Antibody variants against a phage baseplate plug protein

The surface this antibody Fv covers is a set of loops and neighbouring strands on a phage baseplate plug family protein from Hyphomicrobiales. All structures and effects on binding described here come from computer prediction, and none is measured. Residues are numbered sequentially along each chain, not by an antibody scheme.

Target: MQQILITDAPDQRLSVVMNGQRCTLRMRFNTLADRWFLDLAIDDAPIITGRKMVLNIDLLEPFDLGLGSLFLAAEVEGAQPGRFELPDGSVRLYHATPDEIAAA

Starting design: VH: QVQLVQSGAEVKKPGASVKVSCKASGYTFTSHRINWVRQATGQGLEWMGWIRPGSGNTGYAQKFQGRVTMTRNTSISTAYMELSSLRSEDTAVYYCARRTDDPETPAYAYWGQGTTVTVSS VL: QSVLTQPPSVSAAPGQKVTISCSGSSSNIFFSDVSWYQQLPGTAPKLLIYDNNKRPSGIPDRFSGSKSGTSATLGITGLQTGDEADYYCGTRPPINLHKMVFGGGTKLTVL

In silico complex, binder last:
């Protein structure tokens, strides 16, 4: 299982490999909604746009992509995925492969 | 209204297989996983696995890996659970279940009526 | 054995209050959401409480849920003879987000 590291920028793009596939994540903080949103591309093909980033759900679940699970988890009691909680690590973004999920 | 209706009771001998069906109605069958949970007589609830009906993808509890196969027929909105190499300890009521509509909520809001499987010689 | 621990039985008189505990760990209770299920004799389980303290439509407010630390509690007030059932807590474990872990169950007897 890998942690995807978030920088202290309200709009950022990350290149990650998920289950052997090259992906681009864009994470954008919307100040009015007080919330992070996720876009995903696989090999530069857009797949997900505007996915609400909330705790303890599989953010990829509705899309059935075969990548495993991408999810937020709180590392501190009561932490929510706010503007600074992702950059400071109070809430972390994880990816688990299908094999890692099956072994858990 | 979401409804899950299961096949009738089964009596099997050790070493046989059983296939339980779960017919879904009142929602888009391919939009939600179907979970399978069993309960031996006088015992608690035990999660067995899930199927995602759109893709046919499955996830099984390690205890049942190699003996359980979960399938579906999307044209009739029906999920199936097949358990092979049956033993007496597989005697249980088998349930299908579905989570709430809210993807943030893991709770099972919808349950089939249960299918009693008895394994005896 | 379940990683969620419930007392095997509880009892109380009609009209009284009872609580049923569900003890776990940081990973399966503190950082997760707890659900509660009622199973009347010979029937399928029925969802009573989800997201620690929320009731589905049709569940009376005498059923309540709470969570503190690594323990969750189901509360039932105004006990009725029809409340005699088995009660299970359930949580989603870490990493495998599509799995459910159940407590061992608690038999409620209304005397």
């Amino acid at each position: 299982m890998q942690q995807i590291l978030i920088t202290d920028a309200p709009d950022q793009r990350l290149s990650v490999v998920m289950n052997g596939q090259r992906c681009t994540l864009r994470m954008r903080f919307n100040t009015l909604a007080d919330r992070w949103f996720l876009d995903l591309a696989i090999d530069d093909a857009p797949i997900i746009t505007g996915r609400k980033m909330v705790l303890n759900i599989d953010l990829l679940e509705p899309f059935d992509l075969g990548l495993g699970s991408l999810f937020l988890a709180a590392e501190v009691e009561g932490a929510q995925p706010g503007r600074f909680e992702l950059p400071d690590g109070s809430v972390r973004l994880y990816h688990a492969t299908p094999d890692e999920i099956a072994a858990a | 209204q979401v409804q899950l209706v299961q096949s009738g009771a089964e009596v099997k001998k050790p070493g046989a297989s059983v296939k339980v069906s779960c017919k879904a109605s009142g929602y888009t069958f391919t939009s939600h996983r179907i979970n399978w949970v069993r309960q031996a007589t006088g015992q608690g609830l035990e999660w067995m696995g899930w199927i995602r009906p759109g893709s046919g993808n499955t996830g099984y509890a390690q205890k049942f890996q190699g003996r359980v196969t979960m399938t579906r027929n999307t044209s009739i909105s029906t999920a199936y659970m097949e358990l092979s190499s049956l033993r007496s300890e597989d005697t249980a009521v088998y349930y299908c279940a579905r989570r709430t509509d809210d993807p943030e909520t893991p709770a099972y809001a919808y349950w089939g009526q249960g299918t009693t499987v008895t394994v005896s010689s | 054995q379940s990683v969620l621990t419930q007392p095997p039985s509880v009892s109380a008189a009609p009209g009284q209050k009872v609580t049923i505990s569900c003890s776990g760990s940081s990973s399966n209770i503190f950082f997760s959401d707890v659900s509660w299920y009622q199973q009347l004799p010979g029937t399928a389980p029925k969802l009573l409480i989800y997201d620690n303290n929320k009731r589905p439509s049709g569940i009376p407010d005498r059923f309540s849920g709470s969570k503190s630390g690594t323990s969750a509690t189901l509360g039932i007030t105004g006990l009725q003879t029809g409340d005699e059932a088995d009660y299970y807590c359930g949580t989603r474990p870490p990493i495998n987000l599509h799995k459910m872990v159940f407590g061992g169950g608690t038999k409620l007897t209304v005397l």

At the start, the heavy chain's first two binding loops face target E61 and D64, and its third, CDR-H3, lies against target V54 and I57. The light chain's CDR-L1 meets target N56 and A74 to E77, while its CDR-L3 reaches from the target's N56 loop to its two ends. Each candidate is made from, and compared with, the working design, the best so far.

1. Predicted binding, given light R92S, drops. The arginine rests against target N56 and hydrogen bonds to its backbone, a reach that serine probably cannot match. The candidate cannot be placed reliably on the target, so its contacts are unknown. The starting design stays.

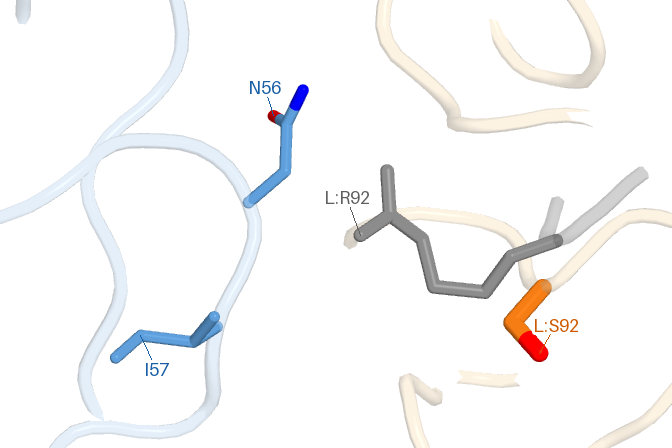
Light R92S is shown by target N56 and I57, with the old side chain gray, the new one orange and target residues blue. The close-ups each come from a single predicted structure, whose polar contacts are dashed; the text counts only contacts that most of the models share.

2. The mutation is light R92P, and the modelled hold on the target is looser. Proline has no hydrogen bond donor to offer the backbone of target N56. This may explain the loss, though the complex is again too uncertain to inspect. Arginine stays.

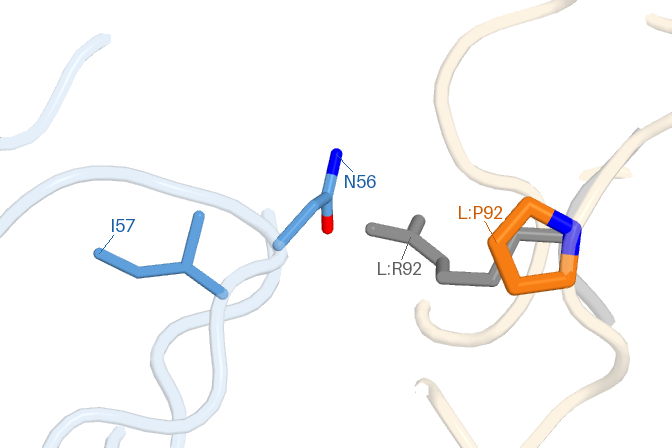
Light R92P is shown by target N56 and I57.

3. According to the model, heavy E104D leaves binding about the same. Glutamate lies against target V54 and I57, whereas the shorter aspartate keeps I57, gives up V54 and forms a salt bridge with target R51. Elsewhere, light H98 gains a hydrogen bond to target E61, and heavy R52 loses one to the backbone of target P62. Gains and losses seem to cancel, and the mutation is not kept.

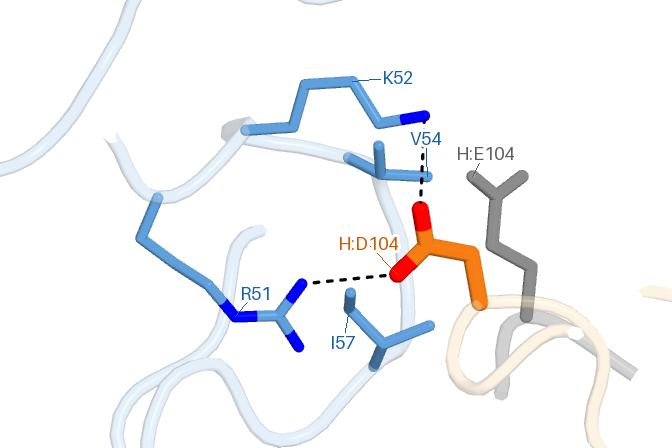
Heavy E104D is shown with target R51, K52, V54 and I57.

4. What light I95K produces is weaker predicted binding. The isoleucine sits among target M1, I101 and A104, all nonpolar. No dependable structure emerges for the lysine, but a charge is plausibly unwelcome in such a patch. The candidate is set aside.

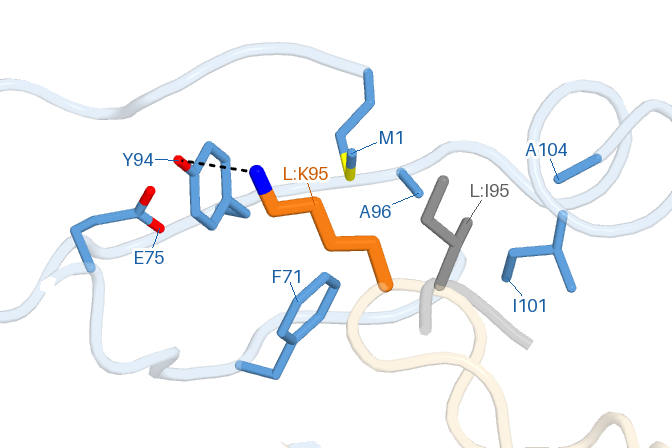
Light I95K is shown with target residues including M1, F71, I101 and A104.

5. The model suggests that heavy R52N leaves affinity lower than before. The arginine forms salt bridges with target E61 and D64 and hydrogen bonds to the backbone of target E61 and P62. Asparagine may be too short to engage this loop, although the candidate's placement is too doubtful to tell. The working design is unchanged.

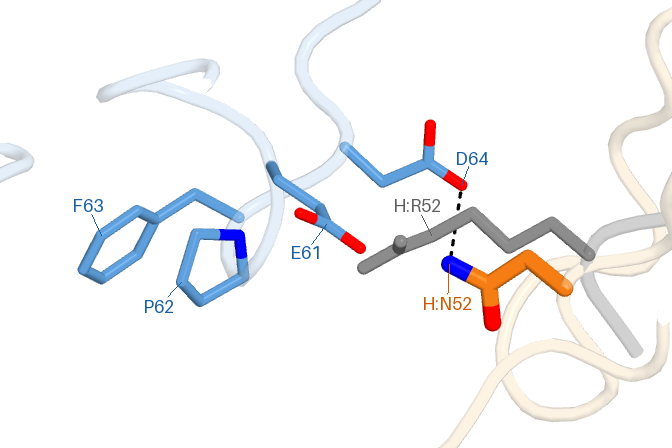
Heavy R52N is shown by target E61 through D64.

6. Predicted binding, given light I29S, rises sharply. The isoleucine has no consistent contact with the target, while the serine touches target E75. Around it, light S32 gains a hydrogen bond to target N56, and the backbone of framework residue light G69 gains one to target E77. Light F30 leaves E77, and hydrogen bonds involving backbone are lost between light F31 and target N56 and between heavy R52 and target P62. The small polar residue probably lets CDR-L1 settle differently. This candidate becomes the working design.

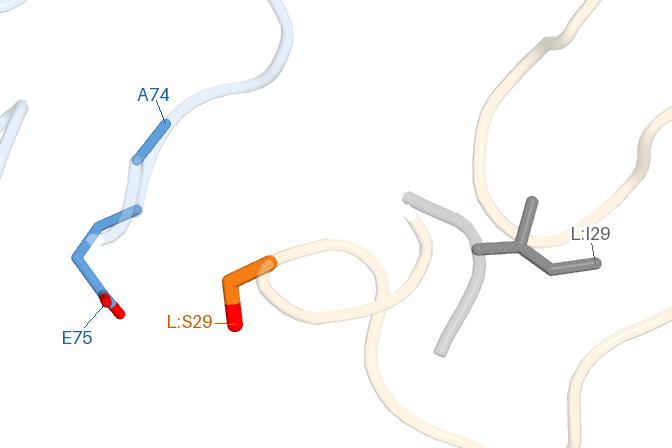
Light I29S is shown by target A74 and E75, with the old binder laid onto the new pose.

7. The mutation is light R92P, now alongside light S29, and the computed hold is about as tight as before. Proline gives up the arginine's contacts with target N56, and heavy R33 no longer lies closely against target E61. In exchange, heavy E104 gains a salt bridge with target R51, and light H98 a hydrogen bond to E61. The arginine appears dispensable in this setting, but the mutation is not adopted.

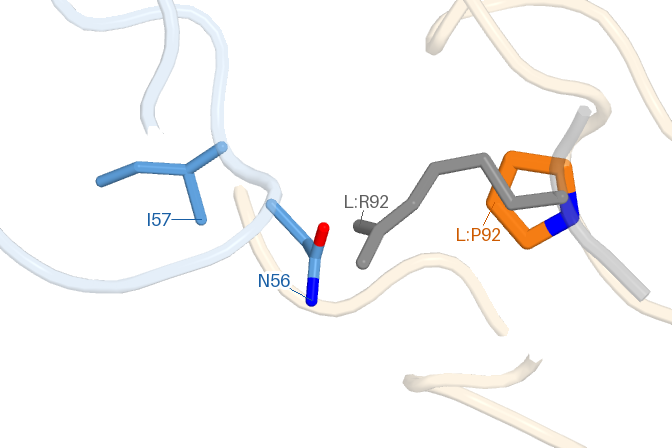
Light R92P is shown near target N56 and I57.

8. According to the model, heavy E104D + P106N increases binding. Heavy D104 keeps the contact with target I57 and adds a salt bridge to target R51, while heavy position 106 has no lasting contact before or after. Heavy R99 gains a salt bridge with target E61. Light S32 trades its hydrogen bond to target N56 for simple contact, light R92 eases away from N56, and light G69 loses its bond to target E77. Neither mutation is tested alone on this background, so the credit belongs to the pair. Both are carried forward.

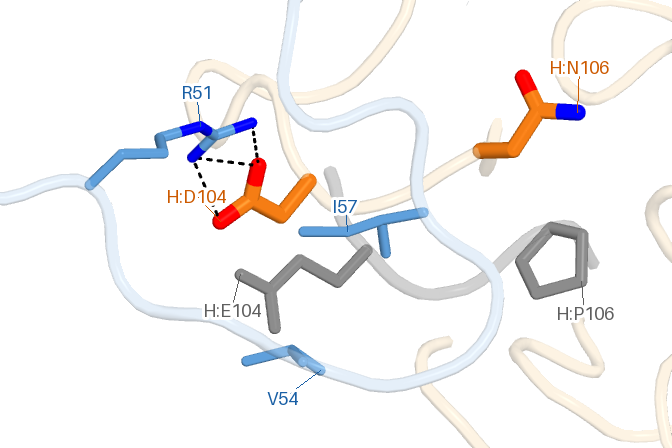
Heavy E104D + P106N is shown with target R51, V54 and I57.

9. What light R92P produces on this working design is tighter predicted binding. By now the arginine only grazes target N56 and I57, so little is given up, and the proline makes no regular contact. The gains lie in CDR-H3. The backbone of heavy P103 hydrogen bonds to target R51, while heavy D104 adds a salt bridge to target K52 and shifts from target I57 to V54. Light L97 loses contact with target D58. Proline may act indirectly, by shaping CDR-L3 or making room for the neighbouring heavy loop. It joins the working design.

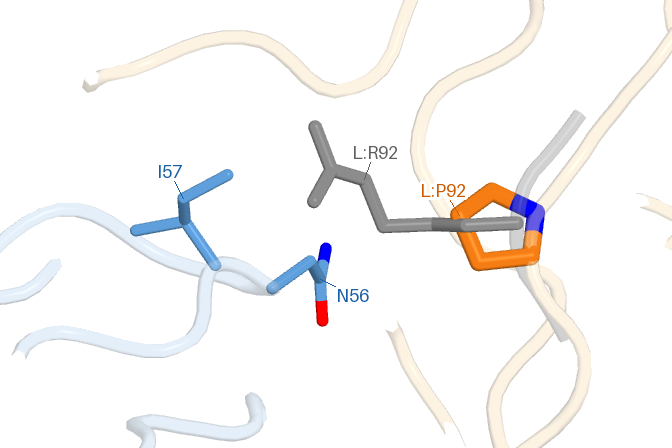
Light R92P is shown beside target N56 and I57.

10. The model suggests that heavy R52G leaves affinity far lower. The arginine's salt bridges to target E61 and D64 disappear, along with its bond to the E61 backbone. Glycine has no side chain to replace them and may also make the loop more flexible. Arginine stays.

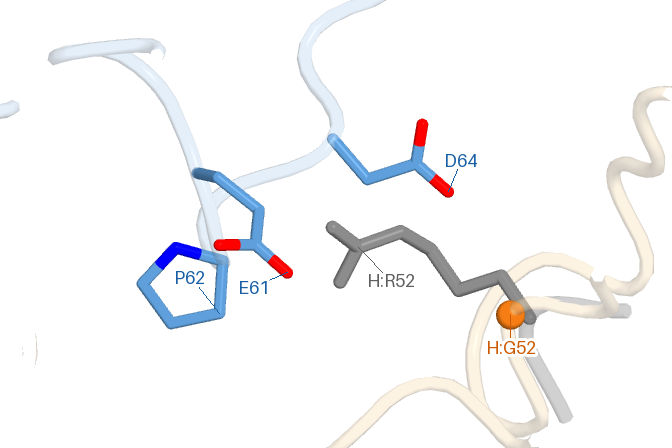
Heavy R52G is shown with target E61, P62 and D64.

11. Predicted binding, given heavy R52H, stays roughly level. The arginine's salt bridges go, but histidine hydrogen bonds to the backbone of target P62 and leans on target D64. Heavy S55 and N57 also close in on D64, with N57 adding a hydrogen bond. Taken with asparagine and glycine, this suggests that a sizeable polar side chain can serve here without a salt bridge. The working design is unchanged.

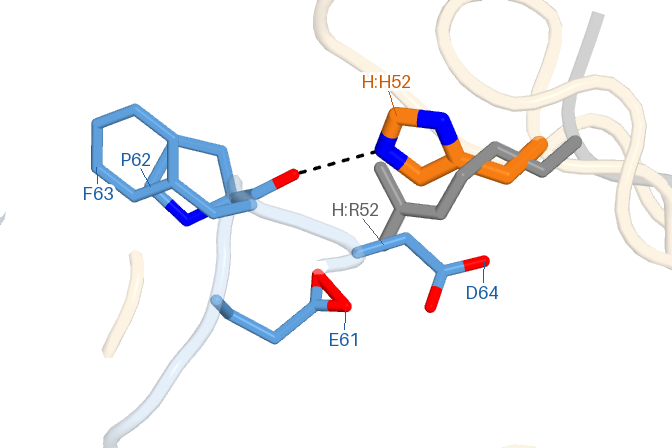
Heavy R52H is shown by target E61 through D64.

12. The mutation is heavy T105S, and the expected hold is looser. Both residues merely brush target I57, so direct contact does not explain the result. Heavy N106, however, loses the hydrogen bond it makes to the backbone of target N56 in the working design. Threonine's branched side chain may help keep the loop in shape, and it is retained.

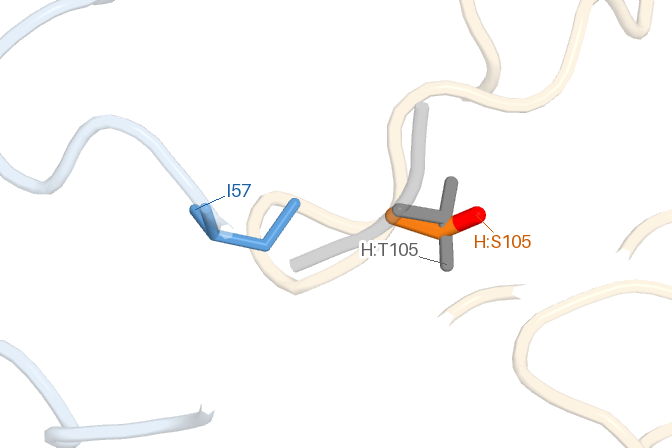
Heavy T105S is shown by target I57.

13. According to the model, light N96M greatly decreases binding. Asparagine rests against target I101, whereas methionine finds no stable contact, and neighbouring light I95 loses target A104. New hydrogen bonds from light H98 to target S69 and from light K99 to the A104 backbone do not compensate. The longer side chain probably unseats the tip of CDR-L3. The mutation is dropped.

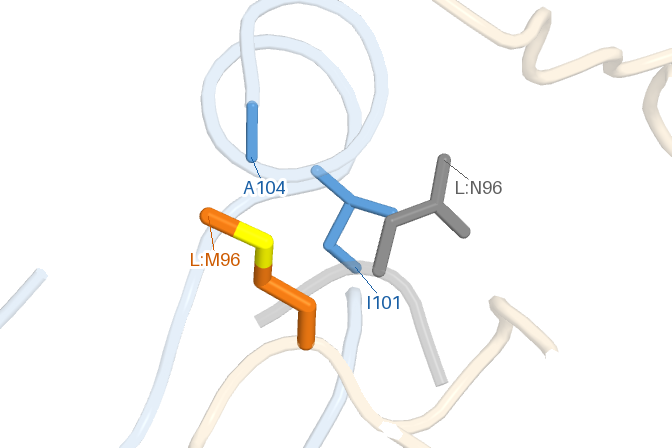
Light N96M is shown with target I101 and A104.

14. What light L97W produces is much weaker predicted binding. Tryptophan keeps leucine's contacts with target N56, I57 and F71 and adds target D58, while light I95 also reaches F71. Heavy N106 loses its bond to the N56 backbone. These changes do not readily explain so large a fall, though the bulky ring may crowd the site. Leucine stays.

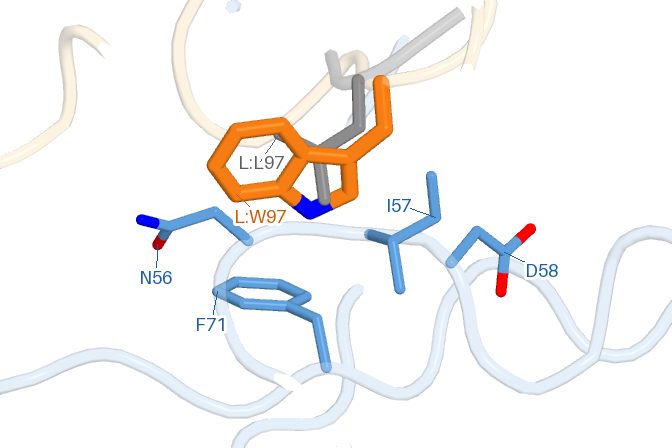
Light L97W is shown among target N56, I57, D58 and F71.

15. The model suggests that heavy N106Y leaves affinity about where it was. In place of asparagine's bond to the backbone of target N56, tyrosine bonds to the backbone of target D58 and lies against target I57, which heavy D104 now touches too. Heavy R99 loses its salt bridge to target E61, and heavy P103 its bond to target R51. The exchange appears even and is not adopted.

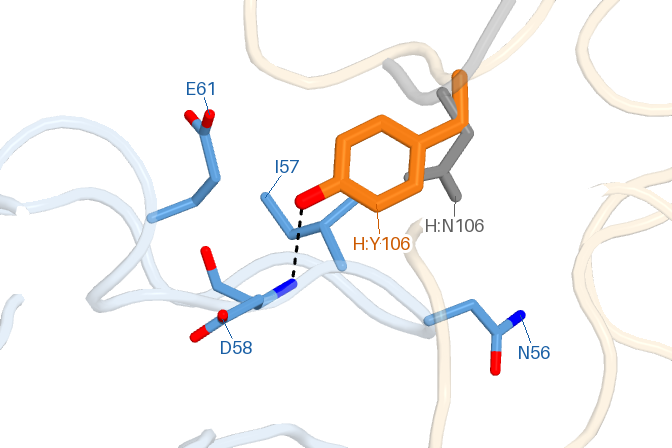
Heavy N106Y is shown with target N56, I57, D58 and E61.

The best design is candidate 9, carrying heavy E104D + P106N and light I29S + R92P. Its predicted binding is far better than that of the starting design, and its interface is modelled with confidence.

Final design: VH: QVQLVQSGAEVKKPGASVKVSCKASGYTFTSHRINWVRQATGQGLEWMGWIRPGSGNTGYAQKFQGRVTMTRNTSISTAYMELSSLRSEDTAVYYCARRTDDPDTNAYAYWGQGTTVTVSS VL: QSVLTQPPSVSAAPGQKVTISCSGSSSNSFFSDVSWYQQLPGTAPKLLIYDNNKRPSGIPDRFSGSKSGTSATLGITGLQTGDEADYYCGTPPPINLHKMVFGGGTKLTVL

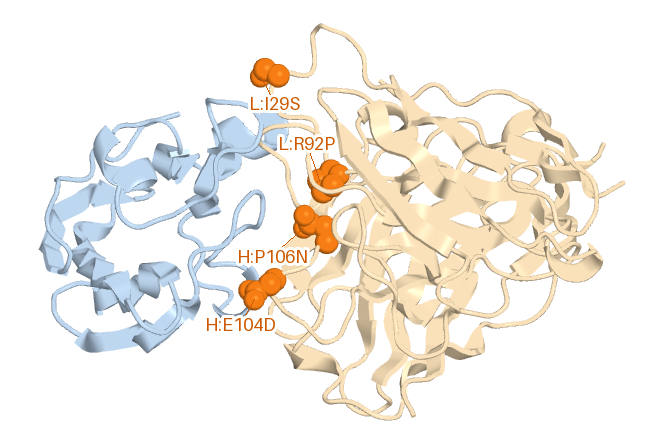
The final complex is shown with the target pale blue, the binder pale orange and the mutated side chains as orange spheres.

Against this target, the predictions favor complementary charges on the heavy chain: R33, R52 and R99 at the acidic loop bearing target E61 and D64, and D104 facing target R51 and K52. Heavy position 52 accepts histidine, but asparagine and glycine fare worse. Heavy 105 prefers threonine to serine, while heavy 106 takes asparagine or tyrosine, either of which can bond to the target's backbone.

On the light chain, they favor moderately sized nonpolar residues, with I95 against target M1 and A104 and L97 against target I57 and F71. Light N96 meets target I101, and light H98 bonds to target D58. The substitutions to avoid here are lysine at 95, methionine at 96 and tryptophan at 97. A small serine is strongly favored over isoleucine at light 29. Proline at light 92 depends on its setting: it is disfavored in the starting design, neutral once light S29 is present, and favored when heavy D104 and N106 are also in place.